The target is a bacterial sulfurtransferase, a protein that passes sulfur between molecules. The binding site spans helices and loops, with a hydrophobic patch bordered by polar and charged residues. A 76-residue minibinder meets it with its strands and their connecting loops.

Target sequence: MALEVNGKTVEVTENGYLVNQEDWTEAVGQAVADADKLEMTEKHWDIVNYLRDAHFNEGGAEPNERTIMKEMSKKWGAKASSKDMYNMFPGMPSKQGRKIAGLSQSTRKGGY

Starting binder: QDNLDEPDYELVIHDITASGKYTVRKRKITLREAKKIIAEIKKDPNAQIEDFPDEFGAIFSFPNGDSLVIIVSKIQ

Computed backbone of the complex, before any changes:
């Protein structure tokens, strides 16, 4: 399955994840979001960029929903509520946001 | 003074797959219903609670990677 981004073919999985993480650019991230019919705002990009920073600069870290909310509350100077986060990412920030960030589907399981 | 039987609250449920595909269900509920739902979720040791002054959120994660998100908030 593929996306067309700036005249280039970018390969994605059946679930919309980038096959090759090195293909990622902001334009690719926008195309992934467009495929999910998700309108991106500055706050969406703040979350996406945070997930990328955690991955590349924090040893492959995969922040959970609580961590994302705490960090975004600090960045925005106001509490990020669950309602706000799930309105922004109906597929969860840590899942849908990770897909838009061009990161692999999370290997962390939310088991018992 | 709160009215327990006014439909002033909203229940939102996200059913989310491991891949981030989702469906969203919403319905209006009363304060009485909201209190019952919140109390039952708080008893569940598997719930990850996100409690704020004007809204309640909980995340349930399953072994197959699926998630259930429940949000109860007052309609503004």
């Amino acid at each position: 399955m593929a996306l067309e981004v700036n005249g280039k073919t970018v390969e994605v999985t059946e679930n919309g994840y980038l096959v090759n993480q090195e293909d990622w650019t902001e334009a690719v991230g926008q195309a992934v979001a467009d495929a999910d019919k998700l309108e991106m705002t500055e706050k969406h990009w703040d979350i996406v960029n945070y997930l990328r920073d955690a991955h590349f600069n924090e040893g492959g870290a995969e922040p959970n929903e609580r961590t994302i909310m705490k960090e975004m509350s600090k960045k925005w100077g106001a509490k990020a509520s669950s309602k706000d986060m799930y309105n922004m990412f109906p597929g969860m920030p840590s899942k849908q946001g990770r897909k838009i960030a061009g990161l692999s589907q999370s290997t962390r399981k939310g088991g018992y | 003074q709160d009215n327990l039987d006014e439909p002033d609250y909203e229940l939102v449920i996200h059913d989310i797959t491991a891949s981030g595909k989702y469906t969203v269900r919403k319905r209006k509920i009363t304060l009485r219903e909201a209190k019952k739902i919140i109390a039952e979720i708080k008893k569940d040791p598997n719930a990850q609670i996100e409690d704020f002054p004007d809204e309640f959120g909980a995340i349930f994660s399953f072994p197959n990677g699926d998630s259930l998100v429940i949000i109860v908030s007052k309609i503004q």

At the outset, binder residues H14, I16, Y22, V69 and I71 cover the patch formed by target Y86, P90, G91 and M92. All structures and binding outcomes here are computed, not measured. Each mutant is built on the best design so far and compared with it. Residues belong to the binder unless marked as the target's.

## Mutant 1: I16M, P63V

I16 rests on target G91 and M92, while P63 grazes target K109. Predicted affinity is lower with these swaps. No reliable binding pose emerges, and neither swap can be singled out as the cause.

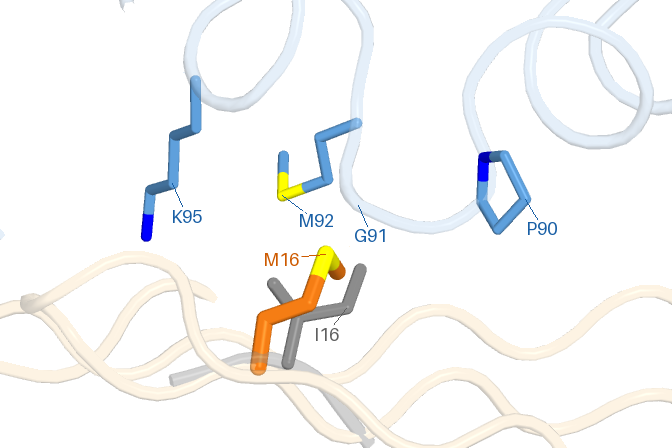
I16M near target G91 and M92, with the old side chain gray, the new one orange and target residues blue. These views use one predicted model apiece and draw its polar contacts as dashes; the text counts only contacts that most of the models share.

## Mutant 2: I71T

I71 lies against target Y86. With threonine, predicted affinity is about the same, and the swap is not kept. T71 makes no lasting contact, but F52 now reaches target Y86, which may compensate.

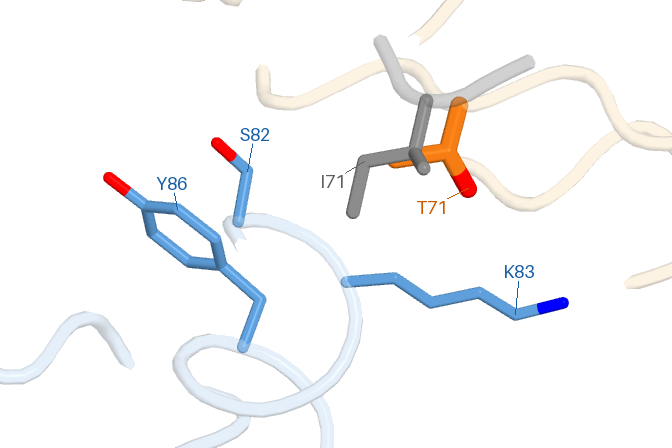
I71T beside target S82, K83 and Y86.

## Mutant 3: A18Q

A18, in a loop, only brushes target Y17, K95 and Q105. The mutant is predicted to bind more tightly and becomes the best design so far. Q18 hydrogen-bonds to target Q105 and the backbone of target S106, so the gain probably comes from reaching polar partners that alanine cannot engage.

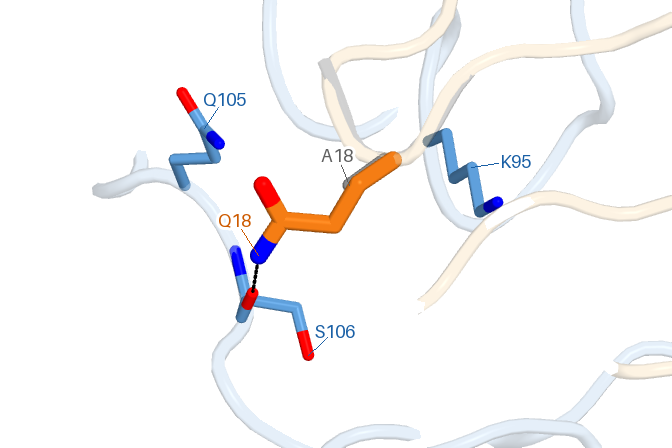
A18Q with target K95, Q105 and S106.

## Mutant 4: S61N, G65Y

S61 touches target G110 and hydrogen-bonds to the backbone of target G111, while the G65 backbone bonds to target K95. The pair is predicted to weaken binding. Y65 adds packing against target R108, K109 and G110, but hydrogen bonds disappear at positions 18, 19, 21 and 61, perhaps outweighing it.

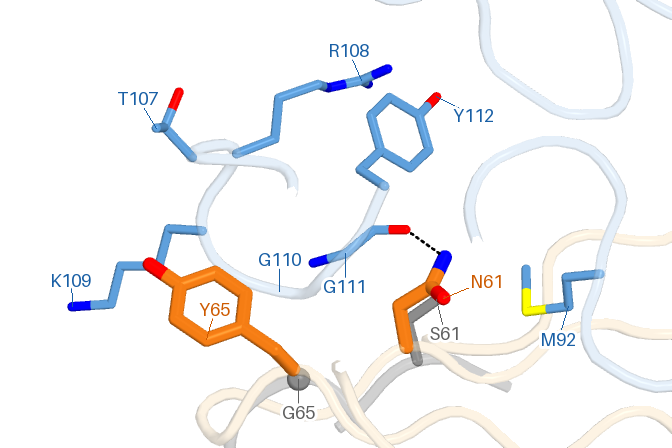
S61N and G65Y near target R108, K109, G110 and G111.

## Mutant 5: H14F, I59K

H14 contacts target Y86 and P90, hydrogen-bonding to the latter's backbone, and I59 touches target E65 and Y86. Predicted affinity is higher, so both swaps carry forward. F14 keeps the packing without the hydrogen bond, while K59 forms a salt bridge with target E65 and leans on target M92. A nonpolar ring on the patch and a positive charge beside an acid both plausibly help, though their shares are unknown.

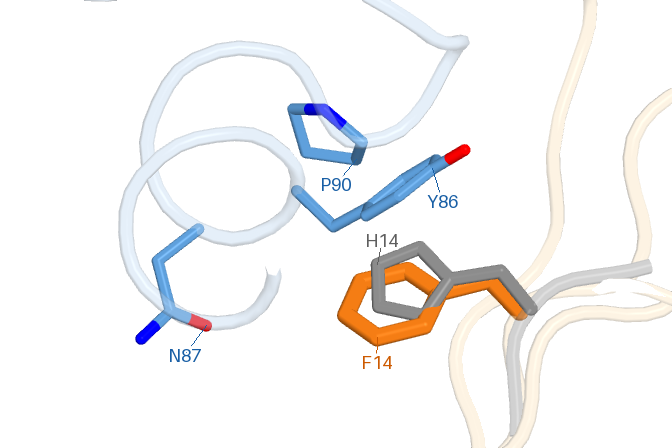
H14F beside target Y86, N87 and P90.

## Mutant 6: Y22M, E55K

Y22 covers target P90 and G91 and hydrogen-bonds to the backbone of target D36. E55 hydrogen-bonds to target S81 and the backbone of target K83. This mutant is predicted to bind far more weakly, and its placement is uncertain. Methionine lacks the ring and hydroxyl, and lysine cannot accept hydrogen bonds as glutamate does, so either could be responsible.

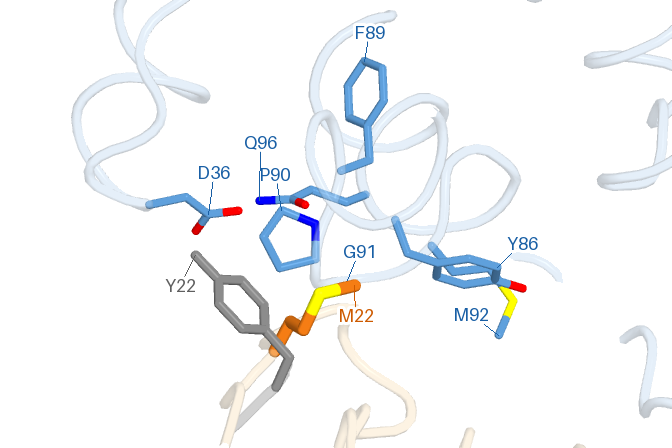
Y22M, laid onto the earlier design's pose, near target D36, P90 and G91.

## Mutant 7: Y22T, Q48E

Y22 spans target D36, P90 and G91, while Q48 touches target G111 and hydrogen-bonds to its backbone. Predicted affinity is much lower, with no dependable pose. Threonine is probably too short to replace tyrosine, and glutamate lacks glutamine's hydrogen-bond donor.

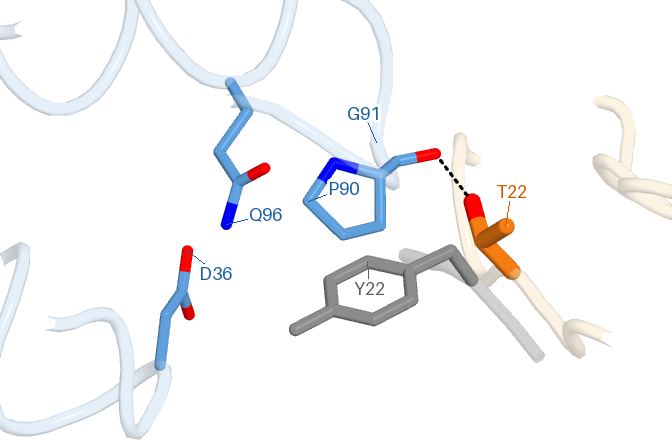
Y22T near target D36, P90 and G91.

## Mutant 8: V69Y

V69 sits on a strand facing target Y86. This swap alone is predicted to weaken binding greatly. The binder has no convincing placement, suggesting that a large ring does not fit where valine does.

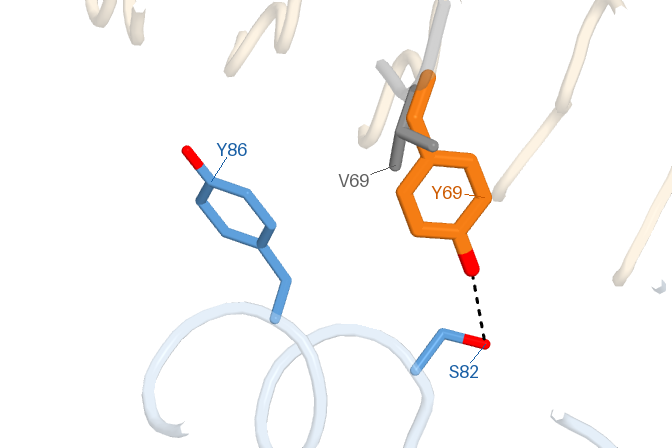
V69Y with target S82 and Y86.

## Mutant 9: I71N, S73E

I71 contacts target K83 and Y86, and S73 hydrogen-bonds to target K83. The mutant is predicted to bind much more weakly and lacks a clear pose. Glutamate near a lysine looks attractive, and position 71 tolerates polar threonine in mutant 2, so the contacts offer no simple explanation.

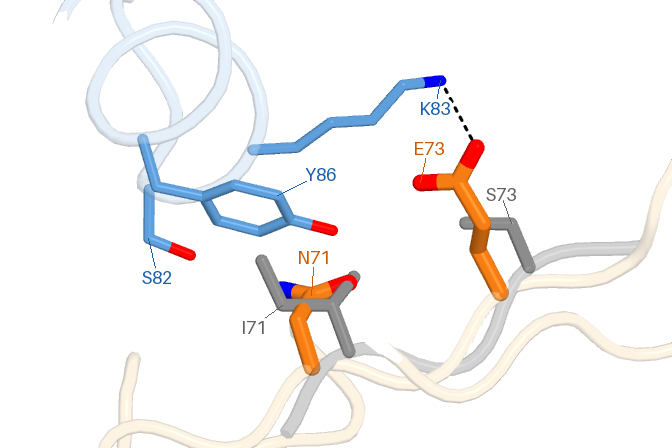
I71N and S73E beside target K83 and Y86.

## Mutant 10: I16Y, K21H

I16 nestles among target Y86, G91 and M92, while K21 hydrogen-bonds to target N15. Predicted affinity is lower. Y16 keeps those neighbours and bonds to the backbone of target P90, but H21 has no stable partner. The binder shifts, and T17 and Q18 lose hydrogen bonds, possibly the price of accommodating a bulkier ring.

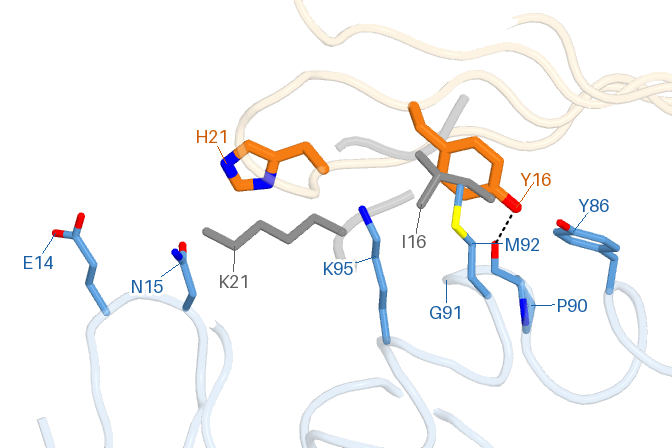
I16Y and K21H with target N15, Y86, P90 and M92.

## Mutant 11: Q18K

Q18 hydrogen-bonds to target Q105 and S106. Lysine here is predicted to weaken binding sharply. It only skims target K95 and Q105, and K21 loses its bond to target N15. The missing hydrogen bonds are the likely cause, perhaps along with repulsion from target K95.

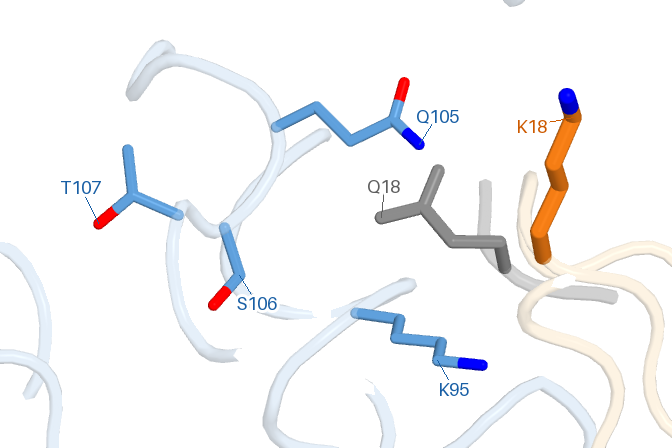
Q18K near target K95, Q105 and S106.

## Mutant 12: D54Q, E55H

D54 forms a salt bridge with target K79, and E55 engages target S81, S82 and K83. Predicted affinity is far lower, and the pose is unresolved. Removing both acids probably spoils this loop's match to a lysine-flanked surface.

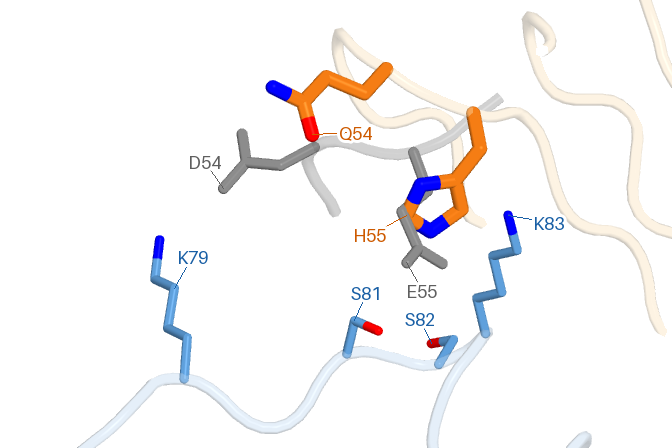
D54Q and E55H, laid onto the earlier design's pose, near target K79, S81, S82 and K83.

## Mutant 13: Q18W, K59V

Q18 bonds to target Q105 and S106, while K59 pairs with target E65. Together the swaps are predicted to weaken binding greatly. W18 merely brushes target N15 and Q105, and V59 scarcely reaches target Y86 and M92. Both seem to surrender polar interactions for little packing in return.

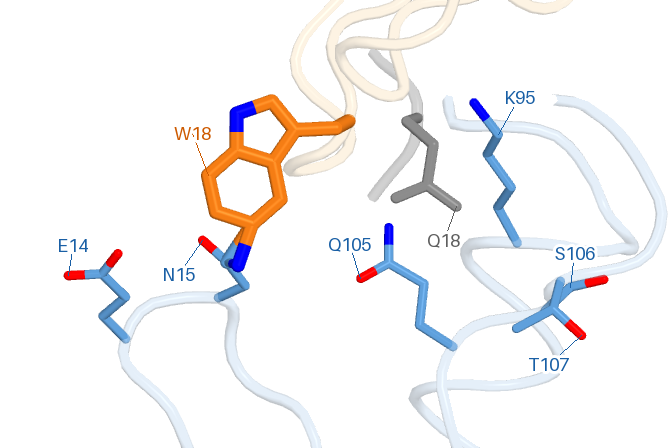
Q18W with target N15, Q105 and S106.

## Mutant 14: D54W

D54 pairs with the charge of target K79. Predicted affinity is essentially unchanged with tryptophan, so aspartate stays. W54 lies against target K79 and S81, and E55 gains contacts, which may offset the lost salt bridge. This tolerance hints that E55H is the costlier swap in mutant 12.

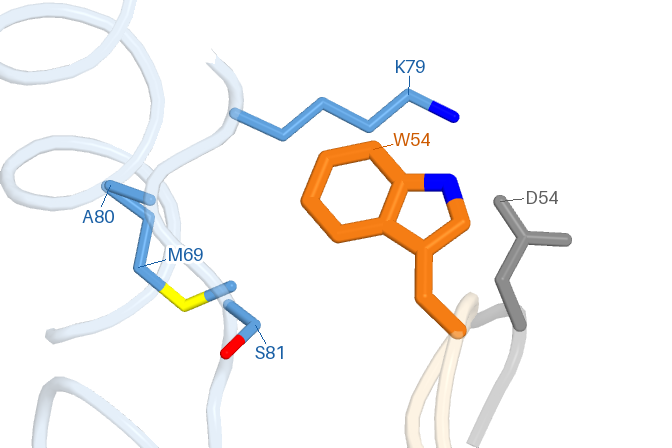
D54W beside target K79 and S81.

## Mutant 15: L11I, D51E

Neither L11 nor D51 is in regular contact with the target. The mutant is predicted to bind more tightly, and both swaps are kept. The new residues also stay off the target. E55 gains contacts with target S81 and S82 while Q48 and F52 lose others. A subtle repositioning is possible, but the contacts do not explain the gain.

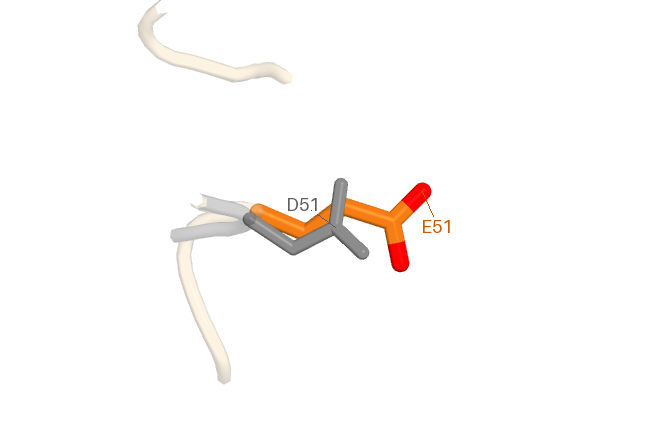
D51E, with no target residue close enough to be drawn.

## Mutant 16: F14P, S19T

F14 rests on target Y86 and P90, while S19 touches target N15 and bonds through its backbone to target Y17. Predicted affinity is much lower, with no trustworthy pose. Proline is the likelier culprit, since it removes the ring and tends to disrupt strands, but S19T is not tested separately.

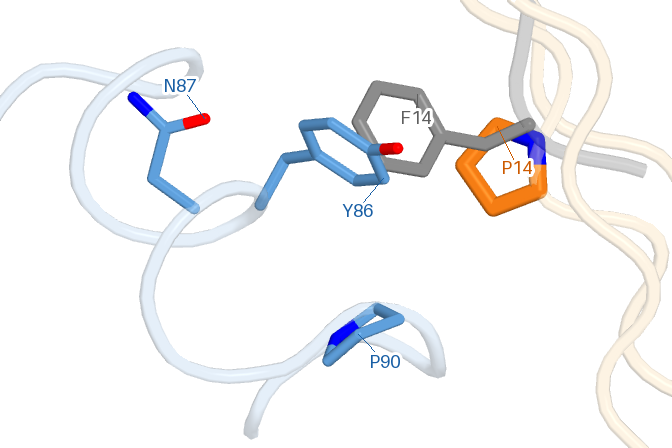
F14P near target Y86, N87 and P90.

## Mutant 17: E50R

E50 forms a salt bridge with target R66. With arginine, the design is predicted to bind far more weakly. It cannot be placed with confidence, probably because an attraction has become a repulsion.

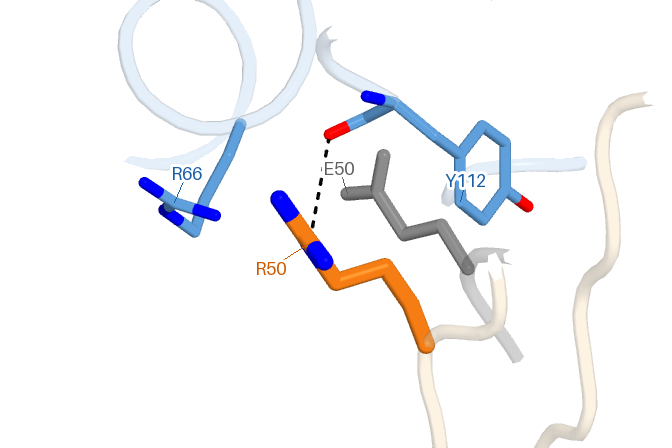
E50R with target R66 and Y112.

## Mutant 18: E50H, E55P

E50 pairs with target R66, and E55 hydrogen-bonds to target S82 and K83. These swaps are predicted to weaken binding severely. H50 now touches target Y112, P55 touches target K83, and D54 loses its salt bridge to target K79. The new packing apparently cannot replace the acids' interactions.

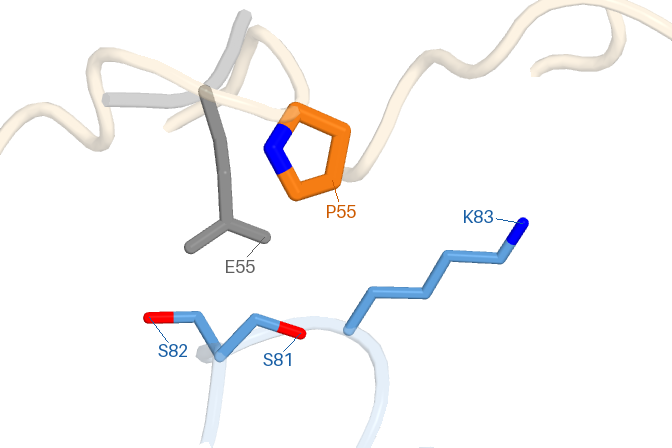
E55P beside target S81, S82 and K83.

## Mutant 19: Y22T

Y22 still covers target P90 and G91 and bonds to the backbone of target D36. Predicted affinity is far lower with this single swap, and no credible pose remains. Tyrosine's reach, ring or hydroxyl seems to matter, and its loss could be enough to explain mutant 7.

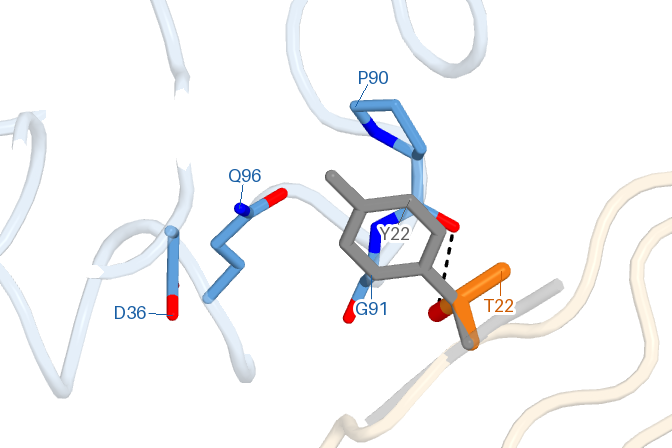
Y22T with target D36, P90, G91 and Q96.

## The final design

Mutant 15 is the best overall, carrying L11I, H14F, A18Q, D51E and I59K. Its interface is modelled with confidence, and its predicted affinity is far higher than the starting binder's.

Final binder: QDNLDEPDYEIVIFDITQSGKYTVRKRKITLREAKKIIAEIKKDPNAQIEEFPDEFGAKFSFPNGDSLVIIVSKIQ

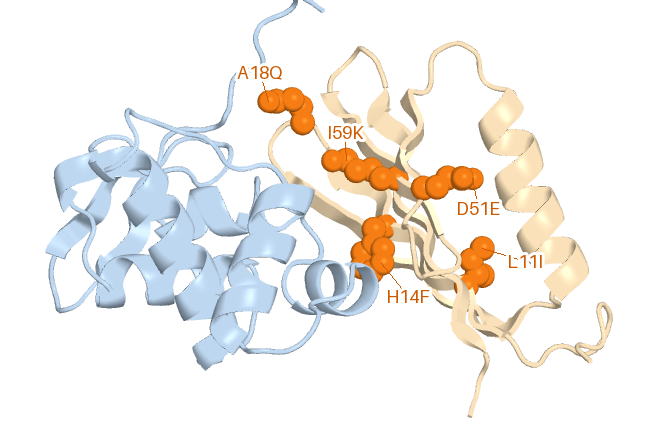
The final complex, with the target pale blue, the binder pale orange and side chains that differ from the start as orange spheres.

The predictions favor a closely fitted hydrophobic centre over target Y86, P90, G91 and M92: aromatic rings at F14 and Y22, and aliphatic side chains at I16, V69 and I71, though position 71 also tolerates threonine. Around it, they favor matched polar partners. These are glutamine at 18 for target Q105 and S106, glutamate at 50 for target R66, and glutamate at 55 for target S81 to K83. Lysine at 59 appears to suit target E65, although positions 14, 16, 55 and 59 are tested only in paired swaps. Position 54 accepts either aspartate or tryptophan.

The predictions argue against a large ring at 69 and possibly 16, shortening Y22, lysine at 18, positive charge at 50 and probably 55, and proline in the strand at 14. Extra packing is generally a poor trade here when it costs the surrounding hydrogen bonds.